Designing an antibody Fv against an excisionase-family DNA binding domain

The target is an excisionase-family DNA binding domain from Meiothermus granaticius.

Target sequence: MQTSMVNGGAASAERESKAKLAYSVEEFAQAVGLSRNHAYALVRGGIVKAVRAGSRWVIPIKAVECWLEDKDDCAGRNR

Starting Fv, numbered sequentially along each chain: VH: QVQLVQSGAEVKKPGSSVKVSCKASGYTFTSRRINWVRQAPGQGLEWMGEIRPKRDKTYYNEKFKAKATITADKSTSTAYMELSSLRSEDTAVYYCARDDHIFRGVLEYWGQGTTVTVSS VL: DIQMTQSPSSLSASVGDRVTITCRASQDINGMFNWYQQKPGKAPKLLIYYADLLESGVPSRFSGSGSGTDFTFTISSLQPEDIATYFCQQGSNRPGTFGGGTKVEIK

All structures and effects here are computed rather than measured, with each outcome resting on a model's assessment of the predicted interface.

Step 1. What happens on changing heavy arginine 52 to tyrosine and light asparagine 30 to lysine?

Prediction: Predicted affinity is lower. Neither Fv is placed reliably on the target, so contacts cannot explain why. The starting design remains the parent, the best design so far.

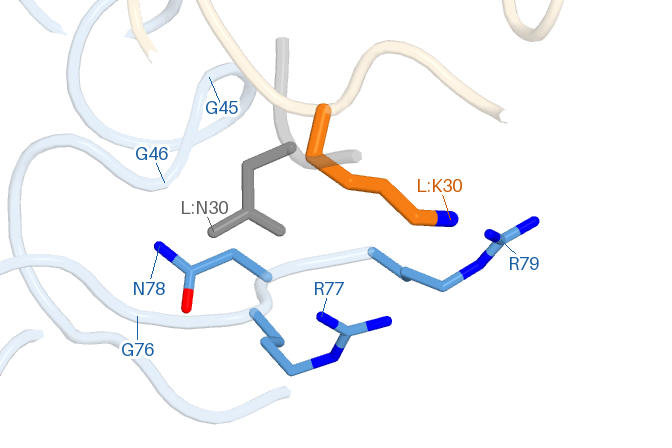
Light asparagine 30 (gray) to lysine (orange), with target residues including Gly45, Gly76 and Asn78 in blue. Here and below, any dashes link polar atoms that lie close in one sampled model; only those that persist from model to model count as bonds in the text.

Step 2. What about heavy arginine 52 to histidine with heavy arginine 104 to phenylalanine?

Prediction: This pair also lowers predicted affinity and is dropped. The binding geometry is still too uncertain to interpret.

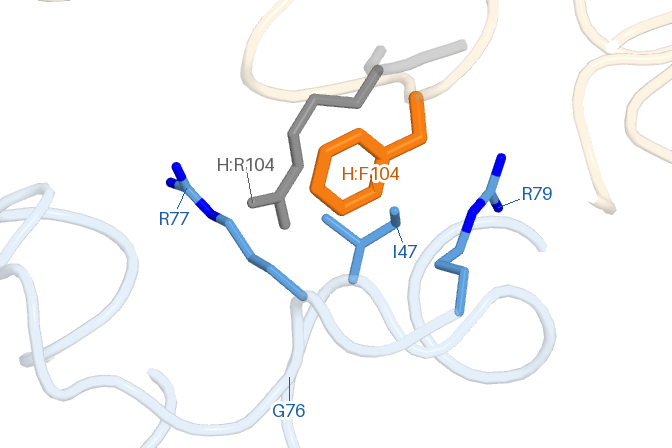
Heavy arginine 104 to phenylalanine near target Ile47, Arg77 and Arg79, with the old binder overlaid on the new pose.

Step 3. How does the design respond to heavy arginine 55 to tyrosine and heavy isoleucine 102 to leucine?

Prediction: Predicted affinity is higher, and both changes carry forward. A credible complex emerges, in which heavy Tyr55 hydrogen bonds to the backbone of target Glu69 and rests against Asp70. Heavy Leu102 lies against target Trp67 and hydrogen bonds to it through its own backbone. Either change, or both, may help anchor the Fv.

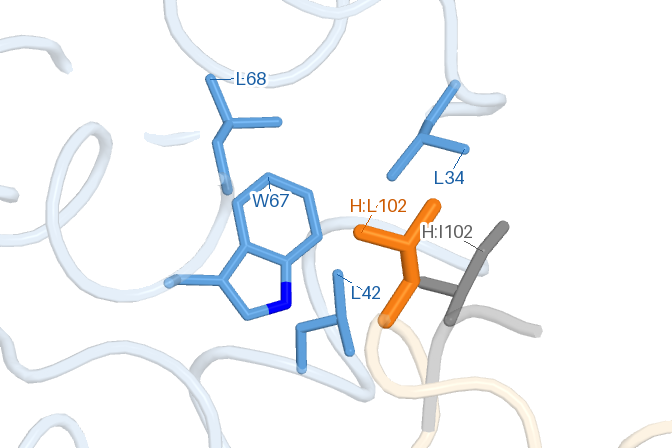
Heavy isoleucine 102 to leucine, with target Leu34, Leu42, Trp67 and Leu68.

Step 4. What follows from heavy leucine 102 to valine and light leucine 53 to threonine?

Prediction: Predicted affinity is about the same, so the parent stays. Heavy Val102 keeps both interactions with target Trp67. Light Thr53 still touches target His38 and adds a hydrogen bond to it, while heavy Arg52 loses its packing against target Asp70.

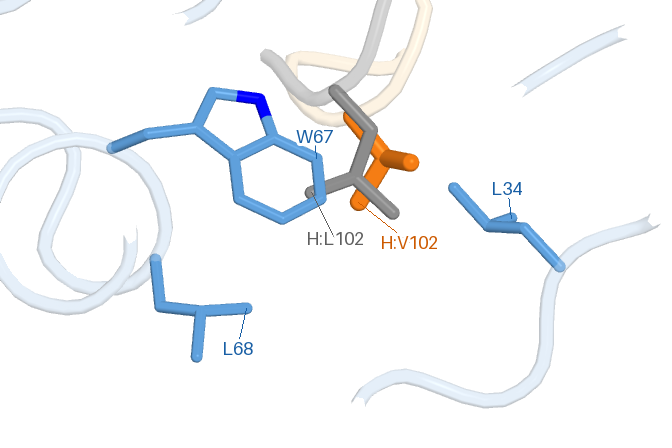
Heavy leucine 102 to valine, with target Leu34, Trp67 and Leu68.

Step 5. What is the effect of heavy arginine 104 to lysine and light leucine 53 to phenylalanine?

Prediction: Predicted affinity is much higher, making this the new parent. Heavy Lys104 retains the contact with target Ile47 and adds a salt bridge to Asp70. Where light Leu53 meets only target His38, the broader phenylalanine ring covers Asn37, His38 and Ala41. Both the charge pairing and the wider packing plausibly contribute.

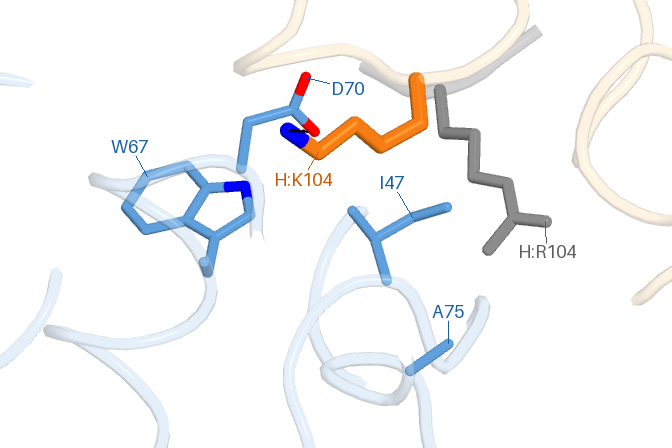
Heavy arginine 104 to lysine, with target Ile47, Trp67 and Asp70.

Step 6. How does the pairing of heavy lysine 54 to threonine and heavy tyrosine 55 to phenylalanine fare?

Prediction: It gives much lower predicted affinity and is discarded. Lacking a hydroxyl, heavy Phe55 loses the hydrogen bond to the target Glu69 backbone and only grazes Glu69 and Asp70. Heavy position 54 gives up a faint contact with target Glu69, and heavy Lys104 leaves target Ile47. The missing hydroxyl is a likely cause, though it is not tested alone.

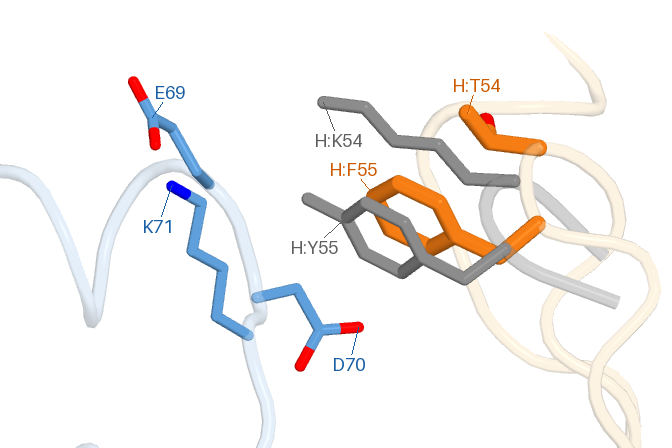
Heavy tyrosine 55 to phenylalanine and lysine 54 to threonine, with target Glu69, Asp70 and Lys71.

Step 7. What comes of heavy phenylalanine 103 to leucine and heavy lysine 104 to aspartate?

Prediction: Predicted affinity is lower, and the parent stands. Heavy Phe103 sits against target Leu34, His38 and Leu42, whereas the smaller leucine only brushes His38, Leu42 and Ile47. Heavy Asp104 stays on target Ile47 but trades the Asp70 salt bridge for bridges to Arg77 and Arg79. These, and a new contact between heavy Leu102 and target Leu68, apparently do not cover the losses.

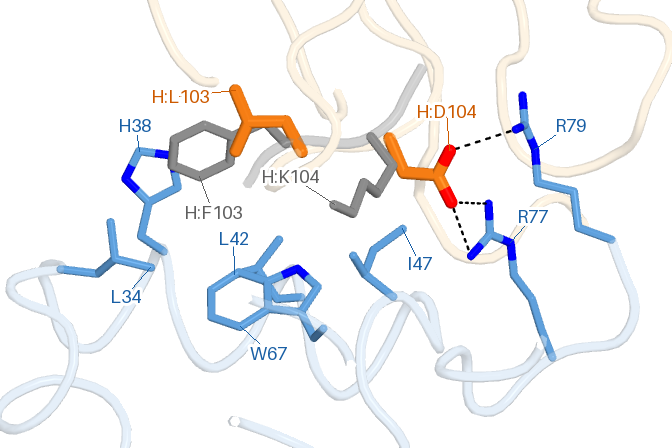
Heavy lysine 104 to aspartate and phenylalanine 103 to leucine, with target Leu34, His38, Leu42, Arg77 and Arg79.

Step 8. What happens with heavy leucine 102 to lysine and light tyrosine 50 to phenylalanine?

Prediction: The result is much lower predicted affinity, so neither is kept. Heavy Lys102 still touches target Trp67 but loses the backbone hydrogen bond, and heavy Lys104 loses its bridge to target Asp70. Light Phe50 contacts target Ala41 as well as Leu42, and heavy Hist101 gains packing against target Leu68. A charge beside this hydrophobic patch may shift the heavy loop enough to outweigh those gains.

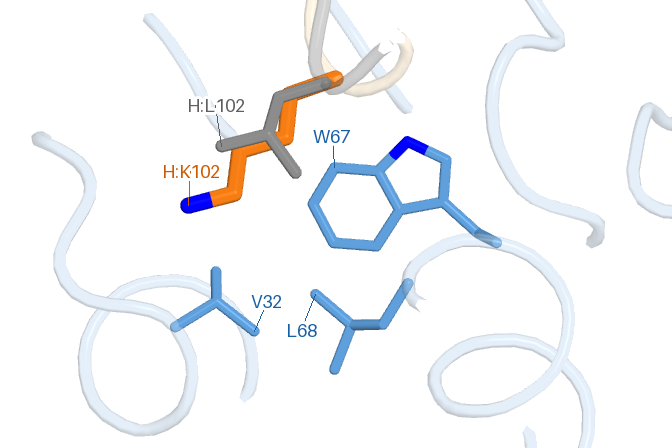
Heavy leucine 102 to lysine, with target Val32, Trp67 and Leu68.

Step 9. What about heavy lysine 57 to glutamate with light tyrosine 50 to leucine?

Prediction: Predicted affinity is lower than in the parent, which is retained. Reversing the charge at heavy 57 removes a salt bridge to target Asp72. Light Leu50 loses the ring's contact with target Leu42 and scarcely reaches Ala41, while heavy Lys104 slips off target Ile47. Any of these losses could matter.

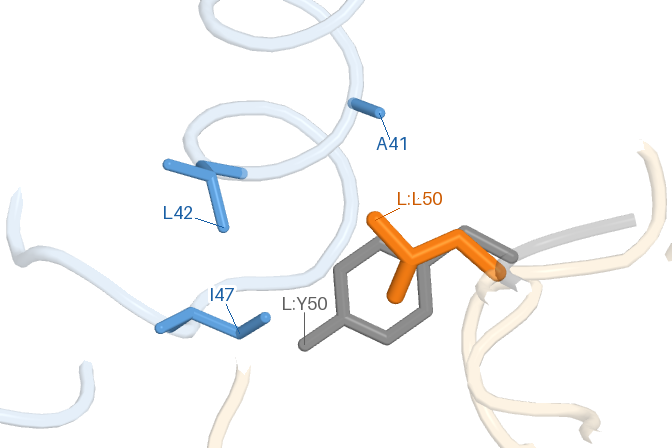
Light tyrosine 50 to leucine, with target Ala41, Leu42 and Ile47.

Step 10. Where do heavy phenylalanine 103 to isoleucine and light serine 92 to phenylalanine lead?

Prediction: Predicted affinity is much lower, and both are dropped. In the parent, heavy Phe103 covers target Leu34, His38 and Leu42, and light Ser92 skims target Ile47. The variant cannot be placed reliably, so loss of the heavy ring and crowding at light 92 are only possible explanations.

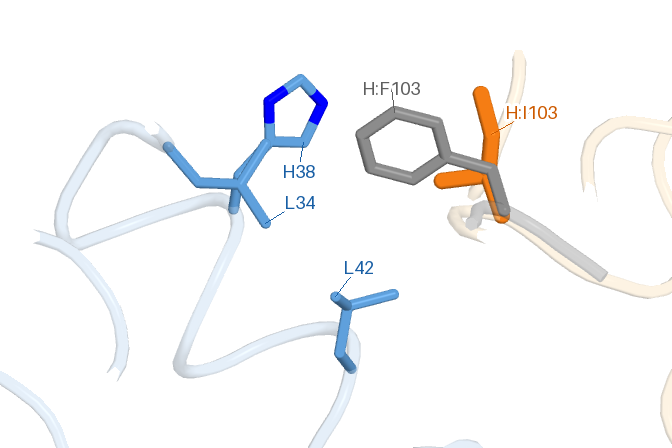
Heavy phenylalanine 103 to isoleucine, with target Leu34, His38 and Leu42.

Step 11. What results from heavy lysine 104 to tyrosine and light methionine 32 to leucine?

Prediction: Predicted affinity is essentially unchanged, and the parent stays. Heavy Tyr104 contacts target Ile47 and Arg79 but cannot form the Asp70 salt bridge. Light Leu32 meets target Gly45 and Ile47, as methionine does. New hydrogen bonds from light Ser92 and Asn93 to target Arg77 may offset the losses, which also include the heavy Lys57 bridge to target Asp72 and the light Tyr50 contact with target Leu42.

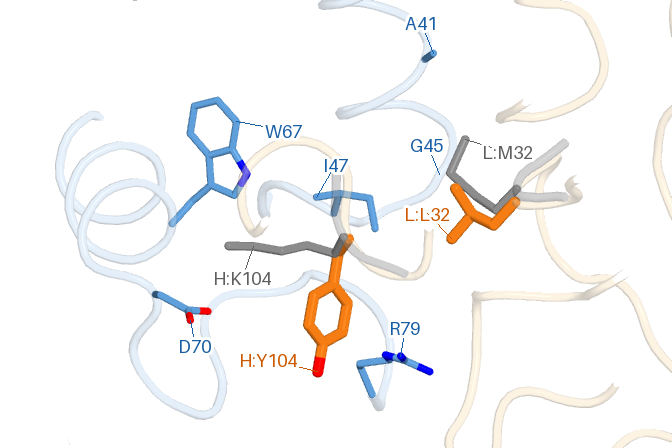
Heavy lysine 104 to tyrosine and light methionine 32 to leucine, with target Gly45, Ile47, Asp70 and Arg79.

Step 12. How does the design respond to heavy aspartate 99 to glutamate and light asparagine 30 to arginine?

Prediction: It has higher predicted affinity, and both changes join the parent. Light Arg30 keeps the contact with target Gly45 and reaches out to hydrogen bond with the backbones of Gly76 and Asn78. Neither acid at heavy 99 makes a lasting target contact, but heavy Arg33 now leans on target Asp70. Arginine's reach may help, though an indirect effect of heavy Glu99 remains possible.

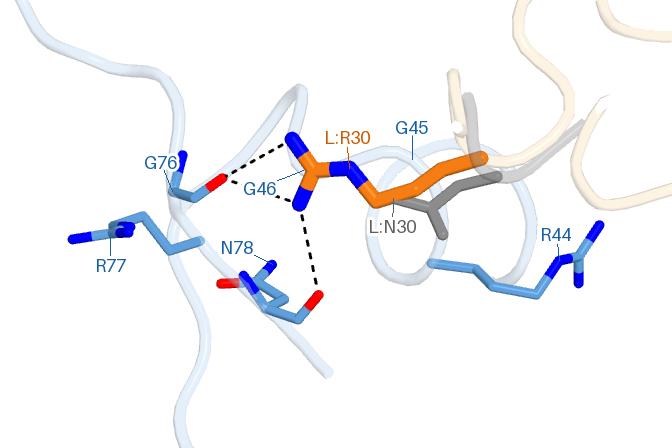
Light asparagine 30 to arginine, with target Gly45, Gly76, Arg77 and Asn78.

Step 13. What is the effect of heavy arginine 33 to lysine and heavy arginine 52 to histidine?

Prediction: Together they lower predicted affinity and are set aside. Both arginines form salt bridges with target Asp70, and heavy Arg52 also pairs with target Asp72. Afterward, heavy Lys33 bridges to target Asp72, while heavy His52 only touches and hydrogen bonds to target Asp70.

Target Asp72 gains light Arg94 and heavy Tyr59 as partners, but loses heavy Lys57 and ends up near the like-charged heavy Glu50. Heavy Lys104 also releases target Trp67. Poorer charge matching is one plausible reason for the decline.

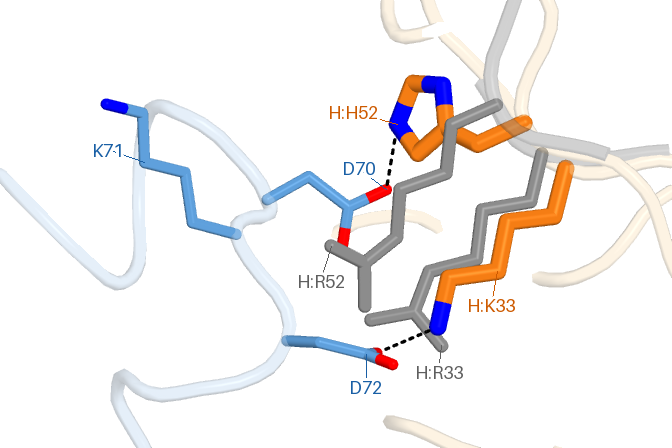
Heavy arginine 52 to histidine and arginine 33 to lysine, with target Asp70, Lys71 and Asp72.

Step 14. What follows from heavy arginine 52 to lysine and light methionine 32 to leucine?

Prediction: Predicted affinity is higher, and this becomes the parent. Heavy Lys52 keeps the hydrogen bond to the target Asp70 backbone and the bridge to Asp72, while packing replaces the Asp70 salt bridge. Light Leu32 preserves the contacts with target Gly45 and Ile47. Such similar contacts do not explain the gain.

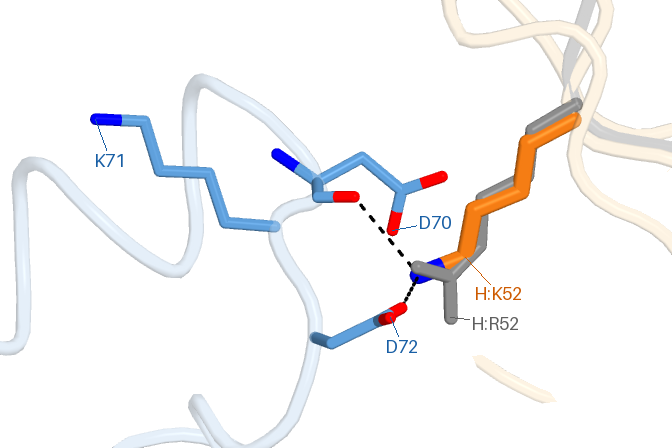
Heavy arginine 52 to lysine, with target Asp70, Lys71 and Asp72.

Step 15. What happens with heavy histidine 101 to lysine and light glycine 91 to alanine?

Prediction: Predicted affinity holds roughly level, so neither is adopted. Heavy His101 lies against target Leu68 and hydrogen bonds to its backbone, whereas lysine only grazes it. Light Ala91 adds a faint contact with target Arg77, and light Tyr50 leaves target Leu42. The contacts do not show why these losses cost so little.

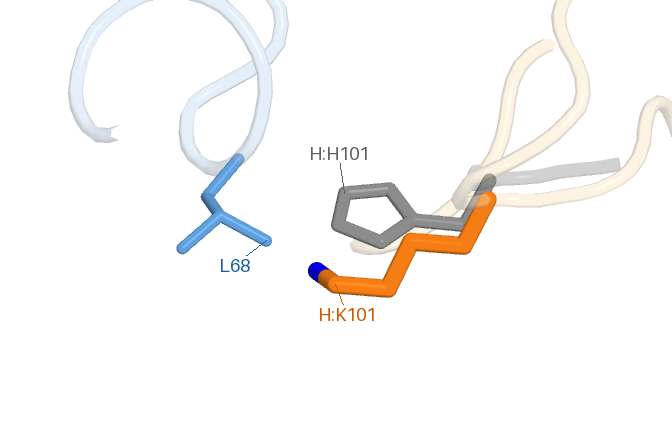
Heavy histidine 101 to lysine, with target Leu68.

The best design overall comes from step 14, with a confidently modelled interface and much higher predicted affinity than the start. Its changes leave it with heavy Lys52, Tyr55, Glu99, Leu102 and Lys104, and light Arg30, Leu32 and Phe53.

Final Fv: VH: QVQLVQSGAEVKKPGSSVKVSCKASGYTFTSRRINWVRQAPGQGLEWMGEIKPKYDKTYYNEKFKAKATITADKSTSTAYMELSSLRSEDTAVYYCAREDHLFKGVLEYWGQGTTVTVSS VL: DIQMTQSPSSLSASVGDRVTITCRASQDIRGLFNWYQQKPGKAPKLLIYYADFLESGVPSRFSGSGSGTDFTFTISSLQPEDIATYFCQQGSNRPGTFGGGTKVEIK

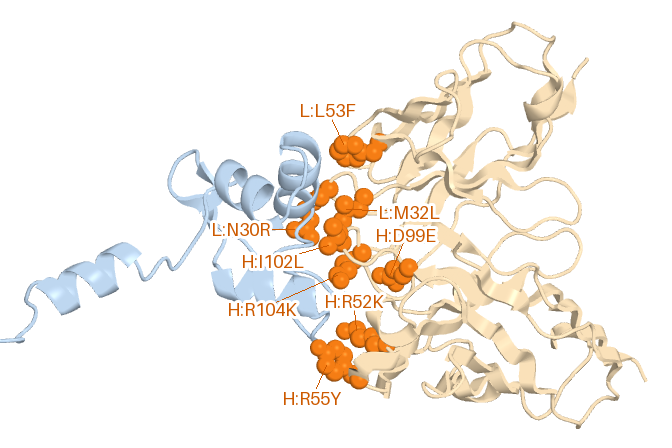
The final complex, with the target pale blue, the binder pale orange and side chains that differ from the start as orange spheres.

What does this target want from a binder? The predictions favor hydrophobic and aromatic side chains against its helices: heavy Leu102 on target Trp67, heavy Phe103 across target Leu34, His38 and Leu42, light Tyr50 on target Leu42 and Ile47, and light Phe53 over target Asn37, His38 and Ala41. Light Leu32 covers target Gly45 and Ile47.

They also favor positive charges facing target Asp70 and Asp72, supplied by heavy Arg33, Lys52 and Lys104, although tyrosine is tolerated at heavy 104 alongside light Leu32. Heavy Tyr55 and light Arg30 provide hydrogen bonds to the target backbone, at Glu69 and Gly45 respectively in the final model.

Because the changes come in pairs, each warning is an inference. The predictions argue against removing the rings at heavy 103 or light 50, losing the hydroxyl at heavy 55, placing a charge at heavy 102, adding bulk at light 92, and weakening the positive charge that faces the target's acidic loop.